Client: The target is the cell-cycle regulation HIT-like protein from Candidatus Kinetoplastibacterium: MNDDCIFCKIIKKDLPAKIVFEDKEFIVFCDKNPIAKLHLLLVTRTHIESLQNISNNDSEWLGRMISIIPKLAIDNGCKDGFRIVSNAGINSGQEVPHLHFHILGGRDLHRKML

The starting antibody Fv, numbered sequentially along each chain, is: VH: QVQLVQSGAEVKKPGSSVKVSCKASGYTFTSYLMHWVRQAPGQGLEWIGYILPYNGQTEYNQKFKDKATITADESTNTAYMELSSLRSEDTAVYYCARLSTDRSYWGQGTLVTVSS VL: DIQMTQSPSTLSASVGDRVTITCSASSSVSYVHWYQQKPGKAPKLLIYTTDDLQSGVPARFSGSGSGTEFTLTISSLQPDDFATYYCHQDYGYDYTFGQGTKVEVK

In silico complex, binder last:
Amino acid sequence: MNDDCIFCKIIKKDLPAKIVFEDKEFIVFCDKNPIAKLHLLLVTRTHIESLQNISNNDSEWLGRMISIIPKLAIDNGCKDGFRIVSNAGINSGQEVPHLHFHILGGRDLHRKML
Amino acid sequence: QVQLVQSGAEVKKPGSSVKVSCKASGYTFTSYLMHWVRQAPGQGLEWIGYILPYNGQTEYNQKFKDKATITADESTNTAYMELSSLRSEDTAVYYCARLSTDRSYWGQGTLVTVSS
Amino acid sequence: DIQMTQSPSTLSASVGDRVTITCSASSSVSYVHWYQQKPGKAPKLLIYTTDDLQSGVPARFSGSGSGTEFTLTISSLQPDDFATYYCHQDYGYDYTFGQGTKVEVK
Repeated sequence: MNDDCIFCKIIKKDLPAKIVFEDKEFIVFCDKNPIAKLHLLLVTRTHIESLQNISNNDSEWLGRMISIIPKLAIDNGCKDGFRIVSNAGINSGQEVPHLHFHILGGRDLHRKML
Repeated sequence: QVQLVQSGAEVKKPGSSVKVSCKASGYTFTSYLMHWVRQAPGQGLEWIGYILPYNGQTEYNQKFKDKATITADESTNTAYMELSSLRSEDTAVYYCARLSTDRSYWGQGTLVTVSS
Repeated sequence: DIQMTQSPSTLSASVGDRVTITCSASSSVSYVHWYQQKPGKAPKLLIYTTDDLQSGVPARFSGSGSGTEFTLTISSLQPDDFATYYCHQDYGYDYTFGQGTKVEVK
């Protein structure tokens, strides 16, 4: 845990968030400034800065992480499609240096990838 | 060192109100939720609500939504909880607390006694 | 709202006894926390996220469970352990405590 990290503070319940799902490995909450009808953040409970810090040794828990997404999206009204995005490093526009996936969905979601 | 120091005990009549204070030190007051929890005599702990002092965001247990009003003063690092329309059932010890998943810090408690 | 129900409400025990306290959640939660409270004192966090001991908590305390059923165990009760114990959950926006289990001298 990193006391200066906003996501670490949300994980510890030191800051408020609209939490949708949590377990011992991951937490999912609503983005405070959504860019789509559904905009969730799937966050590792362990402070890992980005996918830049991942190796082949992490494949099992990464698989578990990705496996959560379909049910979350479907349960939140996005059975007809959703997008996942992870920004890794400053050149991708990553603002919070704590590994997370954006889960985006809704009929107004932009069709182009960027 | 994190410390939460509460105002002293209060004796109140039914129908009146009371405002309990909680002065925080040893951490960045605005960056952490401050919770209020009560404990009636011989009873368990009940969560009342919280405030994020940075922006005044509050959440309340539905039971206390019309009873308690939680505020914070950033300039004095002090959180407040006001209880309105007091009844004898509101007699309890009231705690402020910082409730992190892996640590907690509690004030010493403020006894509010409501008697006619 | 997730209700937390503890069992038993009161437990009489002697020093050296193994003590087990249970906490049942009205719907599934990923973990619970355990607090100890002595008369006239604020609660003290003992165990967080089901089985992680807080710093300074003796190893005789342990926690376990998943889903809707959780336990706090004291392997060999000591004089300092006579107190009231609360389970607590903070899932989502719902912050609830169990009603408490008082552990008292037999």

Consultant: All structures and binding outcomes here are computed, not measured.

Client: In round one, is there any binding benefit from HC p.Ser31Ala, HC p.Leu33Tyr and LC p.Tyr91Lys?

Consultant: None; they are a large predicted liability. HC Leu33 originally rests against target Asp14, Leu15 and Pro16, and LC Tyr91 against target Glu22. The variant has no reliable docked structure, so contacts cannot identify a culprit.

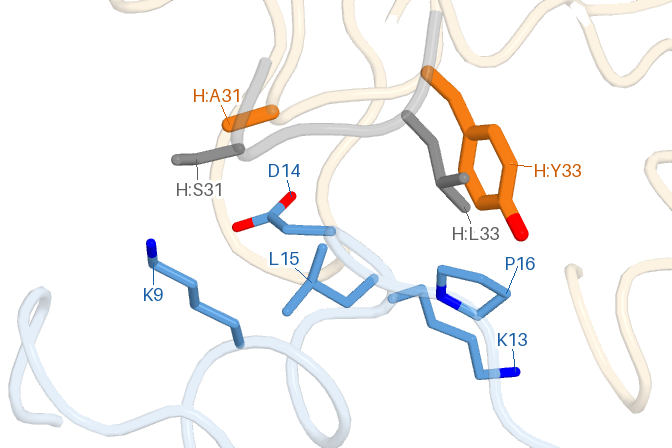
HC p.Leu33Tyr and p.Ser31Ala, with old side chains gray and new ones orange, near target Lys9, Asp14 and Pro16 in blue. The close-ups each come from a single predicted structure, whose polar contacts are dashed; a bond that most other predictions lack is treated as absent in the text.

Client: Do HC p.Ser31Gly, HC p.Asn55Asp and LC p.Tyr91Phe make a gain-of-binding variant?

Consultant: Yes, it gains predicted binding and becomes the baseline. The HC Gly31 backbone hydrogen-bonds to target Lys9. LC Phe91 extends its packing from target Glu22 to Ile19, Val20 and Phe21, perhaps because shedding the hydroxyl suits that nonpolar stretch. HC position 55 stays disengaged, and HC Asp102 loses its salt bridge to target Lys12. No single substitution can take the credit.

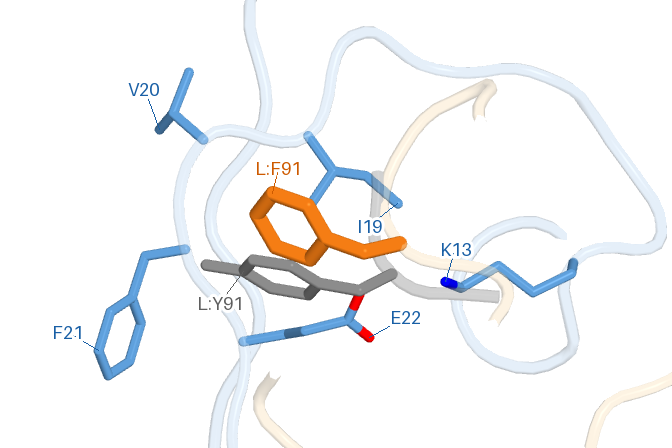
LC p.Tyr91Phe beside target Ile19 through Glu22.

Client: Is HC p.Tyr32Trp with HC p.Leu33Ala and LC p.Tyr95Phe a gain, a loss or neutral?

Consultant: A large predicted loss, with no dependable placement on the target. HC Tyr32 normally lies against target Lys9 and Asp14. Enlarging it while shrinking HC Leu33 may spoil the fit along that loop.

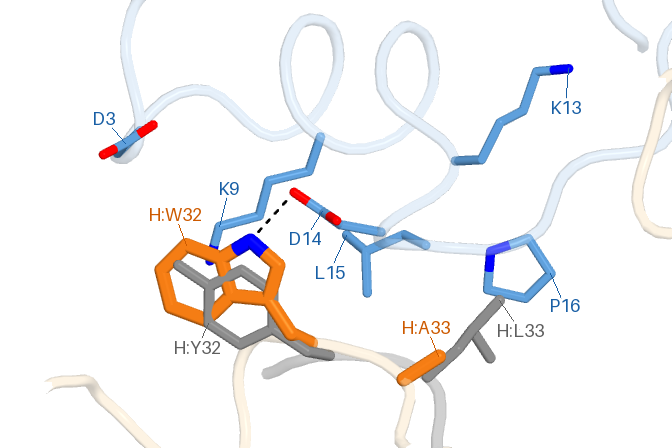
HC p.Tyr32Trp and p.Leu33Ala near target Lys9, Asp14 and Leu15.

Client: Give me a call on HC p.Leu33Thr, HC p.Leu99Trp and LC p.Asp51Asn: keep, cut or indifferent?

Consultant: Cut; modelled binding worsens sharply, and the complex is uncertain. Possible causes include lost HC Leu33 packing, tryptophan crowding target Lys12 and Lys13, and removal of the charge pairing LC Asp51 with target Lys24.

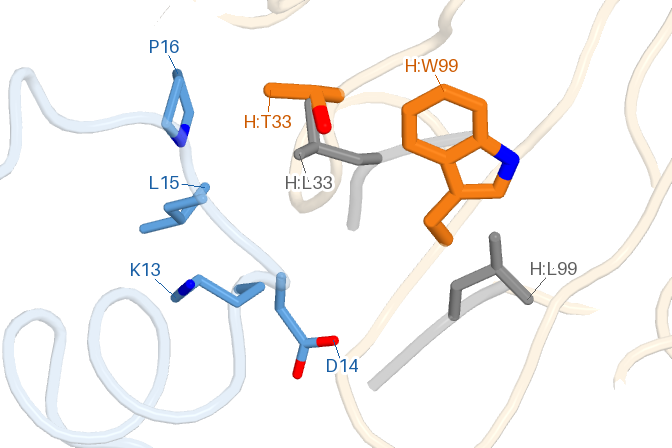
HC p.Leu33Thr and p.Leu99Trp beside target Lys13 through Pro16.

Client: Any benefit from LC p.Tyr93Glu?

Consultant: No predicted benefit or harm, so the baseline stands. Packing against target Ala17 and Lys18 disappears, while HC Asp102 regains its bridge to target Lys12, possibly compensating.

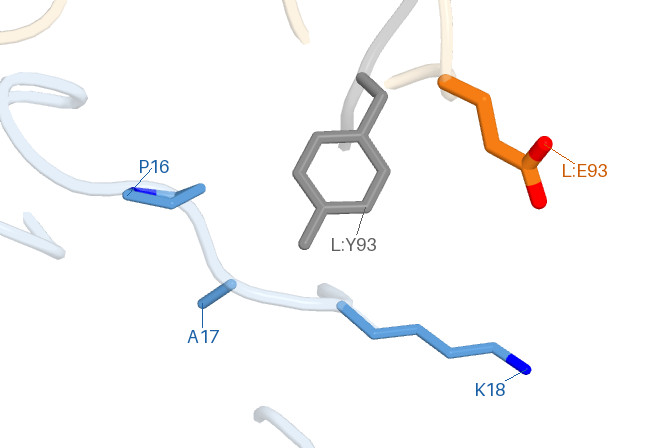
LC p.Tyr93Glu near target Ala17 and Lys18.

Client: Does combining HC p.Tyr32Ile, p.Tyr50Gly and p.Thr101Lys gain binding?

Consultant: No, predicted binding falls steeply, leaving no trustworthy complex. Rings that meet target Lys9, Asp14 and Pro16 are removed, and a positive charge replaces the threonine bonded to target Lys12. Any of these could hurt.

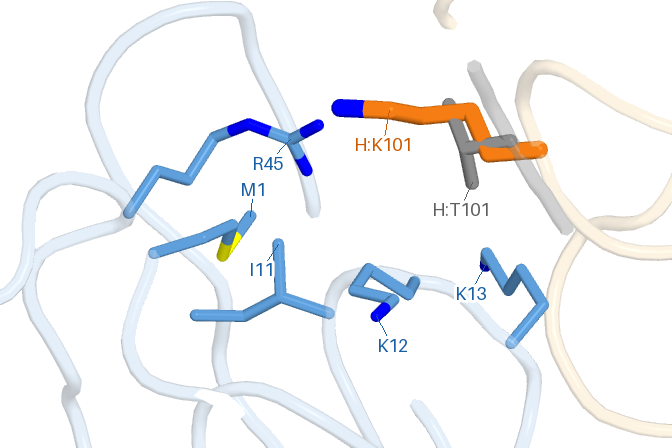
HC p.Thr101Lys near target Ile11, Lys12 and Lys13.

Client: How would you label HC p.Tyr32Arg?

Consultant: A predicted loss. Arginine forms a salt bridge with target Asp14, as does HC Arg98, but it brings like charge near target Lys9, which loses its bond to HC Gly31. A neutral ring seems better suited between opposite charges.

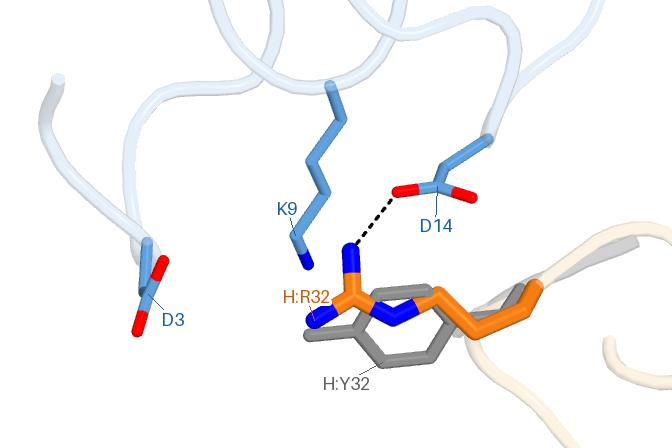
HC p.Tyr32Arg with target Asp3, Lys9 and Asp14.

Client: Keep, cut or indifferent on LC p.Ser30Lys?

Consultant: Cut; computed binding worsens. Lysine lies against target Glu22 and Asp23 but lacks serine's hydrogen bond to the Glu22 backbone. Neighbouring LC Tyr31 also trades its Glu22 bond for others, suggesting that the small serine supports a better arrangement.

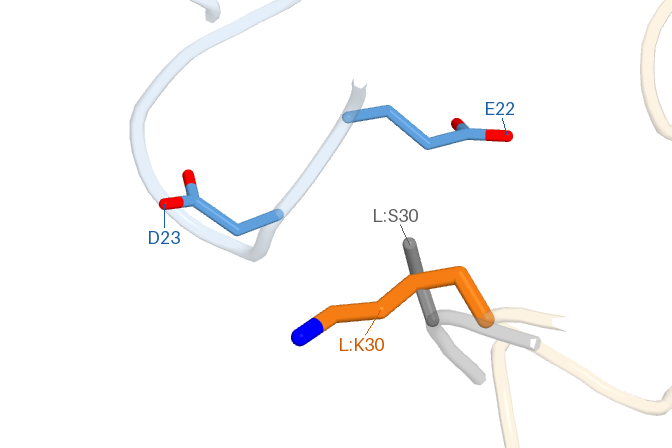
LC p.Ser30Lys beside target Glu22 and Asp23.

Client: Does LC p.Tyr93Gly bring any benefit?

Consultant: Neither benefit nor harm is predicted, and the baseline stays. As with glutamate, contact with target Ala17 and Lys18 goes and the HC Asp102 bridge returns. This ring appears dispensable.

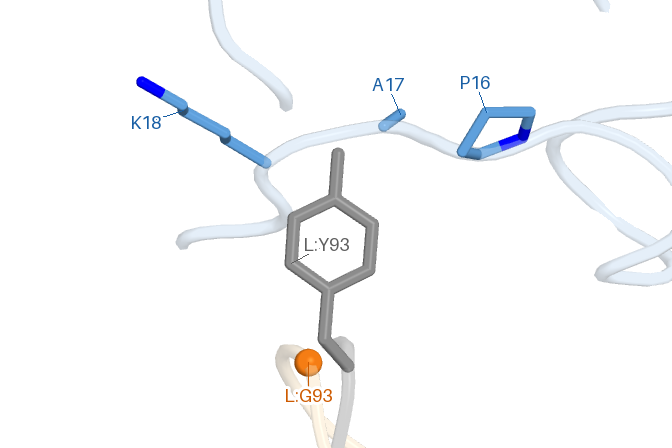
LC p.Tyr93Gly near target Ala17 and Lys18.

Client: Should LC p.Tyr31Leu count as a gain-of-binding variant?

Consultant: Yes, a predicted gain, making it the baseline. Leucine gives up a hydrogen bond to target Glu22 but packs along Glu22, Asp23 and Lys24. LC Thr49 gains a bond to target Lys24, and HC Asp102 bridges to target Lys12. The smaller side chain may let its neighbours settle better.

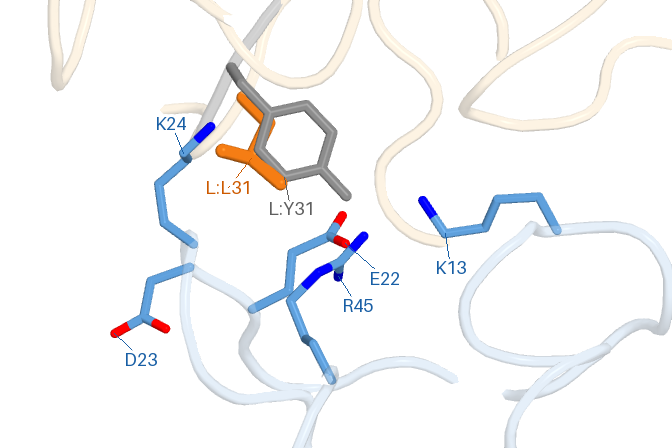
LC p.Tyr31Leu beside target Glu22, Asp23 and Lys24.

Client: Gain, loss or neutral for HC p.Tyr32Met, HC p.Asp102Arg and LC p.Leu31Tyr?

Consultant: A large modelled loss. HC Met32 touches target Asp14 but not Lys9, and HC Arg102 forfeits the bridge to target Lys12. LC Tyr31 bonds to the target backbone, yet LC Ser30 and Thr49 each lose a hydrogen bond. The effects cannot be separated.

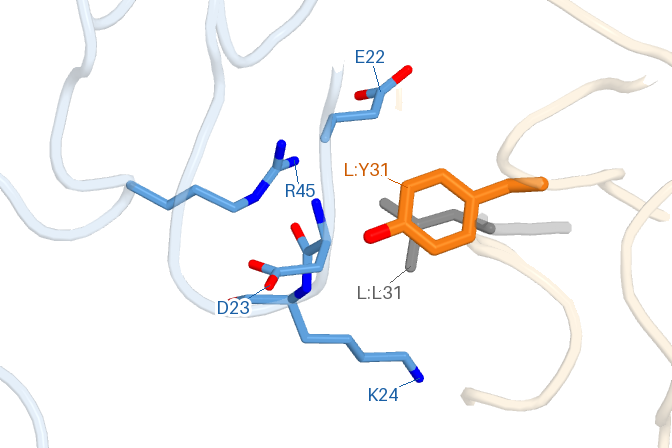
LC p.Leu31Tyr with target Glu22, Asp23 and Lys24.

Client: What is your call on HC p.Gly31Ser, LC p.Leu31Tyr and LC p.Asp90Asn?

Consultant: Cut; expected binding weakens. The reversions give up the HC Gly31 bond to target Lys9 and LC Leu31's wider packing, while LC Asn90 cannot form aspartate's salt bridge with target Lys13. This round isolates none of them.

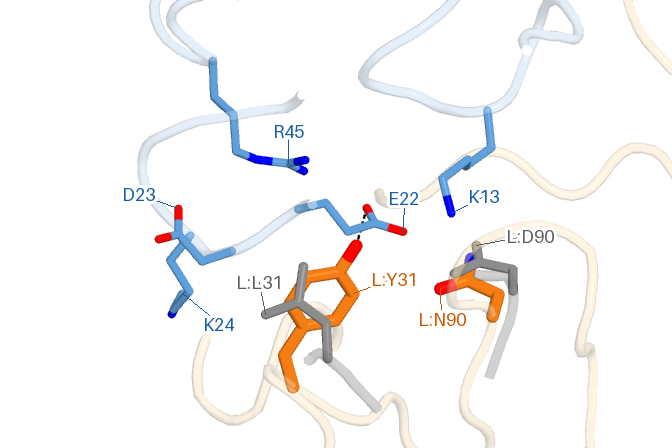
LC p.Leu31Tyr and p.Asp90Asn near target Lys13, Glu22 and Lys24.

Client: Any binding benefit from HC p.Leu52Ile?

Consultant: None; it is a predicted liability. Isoleucine still meets target Pro16 but loses Leu15, as does HC Leu33. Branching nearer the backbone probably fits less well, despite similar hydrophobicity.

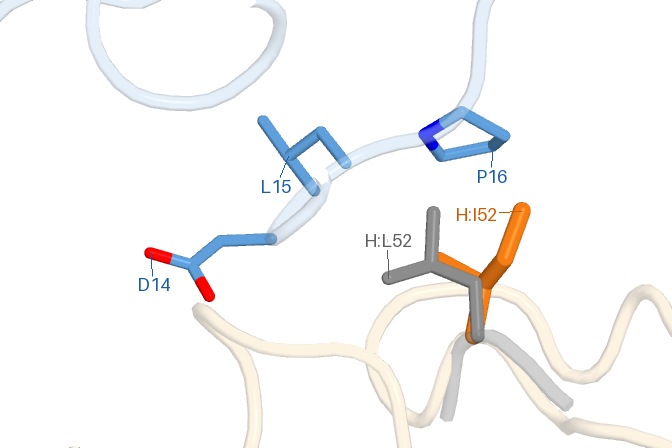
HC p.Leu52Ile beside target Leu15 and Pro16.

Client: Is HC p.Thr101Ile with LC p.Asp94Pro and LC p.Tyr95Trp a gain-of-binding variant?

Consultant: Yes, computed binding improves, and the baseline takes all three. HC Ile101 loses threonine's side-chain hydrogen bonds but retains the backbone bond to target Lys12. It now packs against target Lys13, as do LC Trp95 and Asp90, while LC Pro94 makes no lasting contact. Covering lysine's hydrocarbon stem may explain the joint gain.

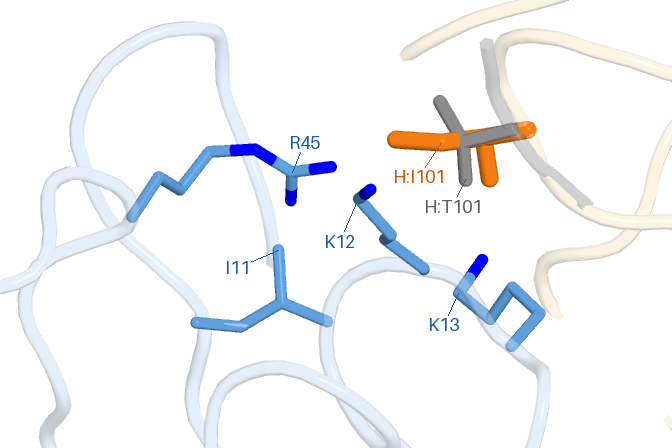
HC p.Thr101Ile near target Ile11, Lys12 and Lys13.

Client: Which label fits HC p.Tyr32Arg, HC p.Gln57Asp and LC p.Asp90Tyr?

Consultant: Loss, by prediction. HC Arg32 pairs with target Asp3 and Asp14 but approaches positive Lys12, and the HC Gly31 bond and Asp102 bridge disappear. LC Tyr90 drops the salt bridge to target Lys13, while HC position 57 stays peripheral.

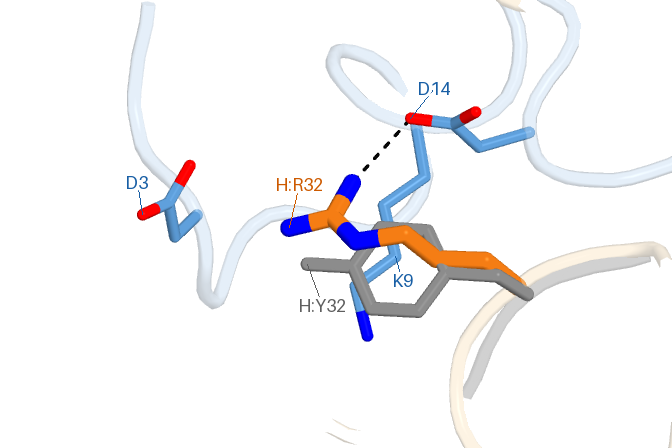
HC p.Tyr32Arg near target Asp3, Lys9 and Asp14.

Client: Keep, cut or indifferent on LC p.Asp90Asn alone?

Consultant: Indifferent; modelled binding is flat, so aspartate stays. Asparagine keeps the backbone bond to target Lys13 and replaces the salt bridge with a hydrogen bond. Relief of repulsion from target Glu22 may balance that trade.

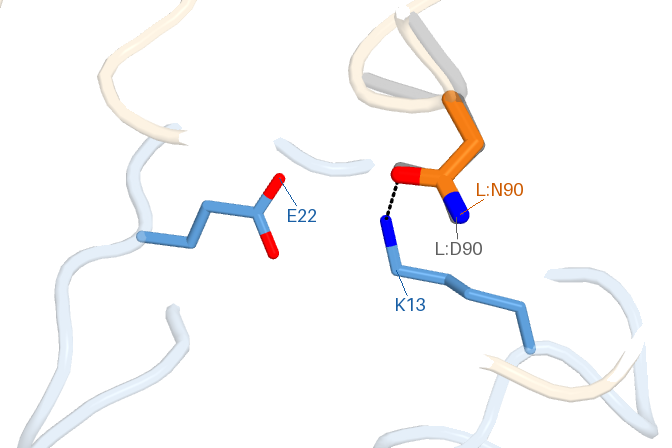
LC p.Asp90Asn with target Lys13 and Glu22.

Client: Any benefit from HC p.Ile101Thr, HC p.Arg103Glu and LC p.Phe91Asp?

Consultant: None; the set is a predicted liability. HC Glu103 gains a bridge to target Lys12, and HC Thr101 trades packing on target Lys13 for hydrogen bonds. LC Asp91 abandons the strand packing and puts negative charge beside target Glu22. The lost packing and repulsion plausibly outweigh the new bonds.

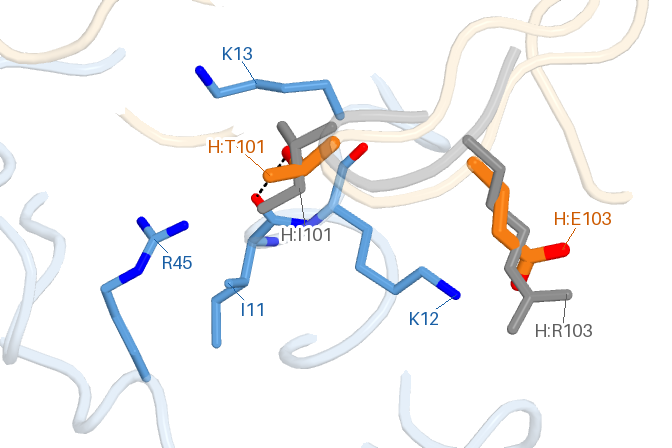
HC p.Ile101Thr and p.Arg103Glu near target Lys12 and Lys13.

Client: Which design is best overall?

Consultant: The baseline from round fourteen, predicted to bind far better than the start. It carries HC p.Ser31Gly, p.Asn55Asp and p.Thr101Ile, plus LC p.Tyr31Leu, p.Tyr91Phe, p.Asp94Pro and p.Tyr95Trp.

Its sequence is: VH: QVQLVQSGAEVKKPGSSVKVSCKASGYTFTGYLMHWVRQAPGQGLEWIGYILPYDGQTEYNQKFKDKATITADESTNTAYMELSSLRSEDTAVYYCARLSIDRSYWGQGTLVTVSS VL: DIQMTQSPSTLSASVGDRVTITCSASSSVSLVHWYQQKPGKAPKLLIYTTDDLQSGVPARFSGSGSGTEFTLTISSLQPDDFATYYCHQDFGYPWTFGQGTKVEVK

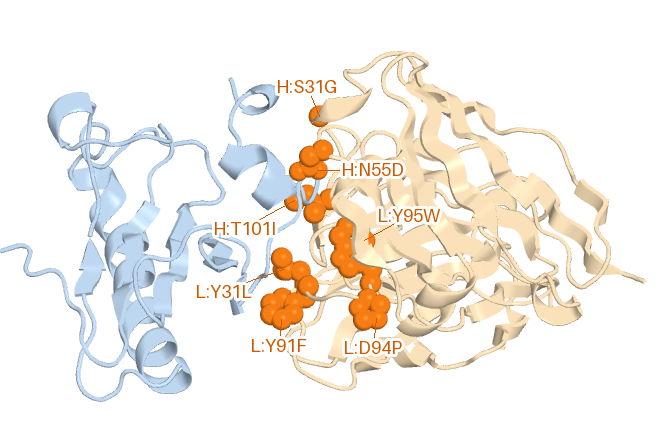
The final complex, with the target pale blue, the binder pale orange and side chains that differ from the start as orange spheres.

Client: What does this target want from a binder?

Consultant: The predictions favor well-shaped, uncharged side chains against its charged surface. Target Lys9 and Asp14 through Pro16 are met by HC Gly31, aromatic Tyr32 and Tyr50, and aliphatic Leu33 and Leu52. Nonpolar HC Ile101 and LC Trp95 cover target Lys13, with aspartate or asparagine at LC position 90 as its polar partner. Target Ile19 through Lys24 suits aromatic LC Phe91, aliphatic Leu31 and small, polar Ser30, while LC Asp51 and Asp52 pair with target Lys24.

The predictions disfavor arginine at HC position 32, isoleucine at HC position 52 and lysine at LC position 30. Replacing HC Leu33 or charging LC position 91 also looks risky, though that evidence comes only from combined substitutions. Avoid sacrificing packing or backbone hydrogen bonds merely to add a salt bridge.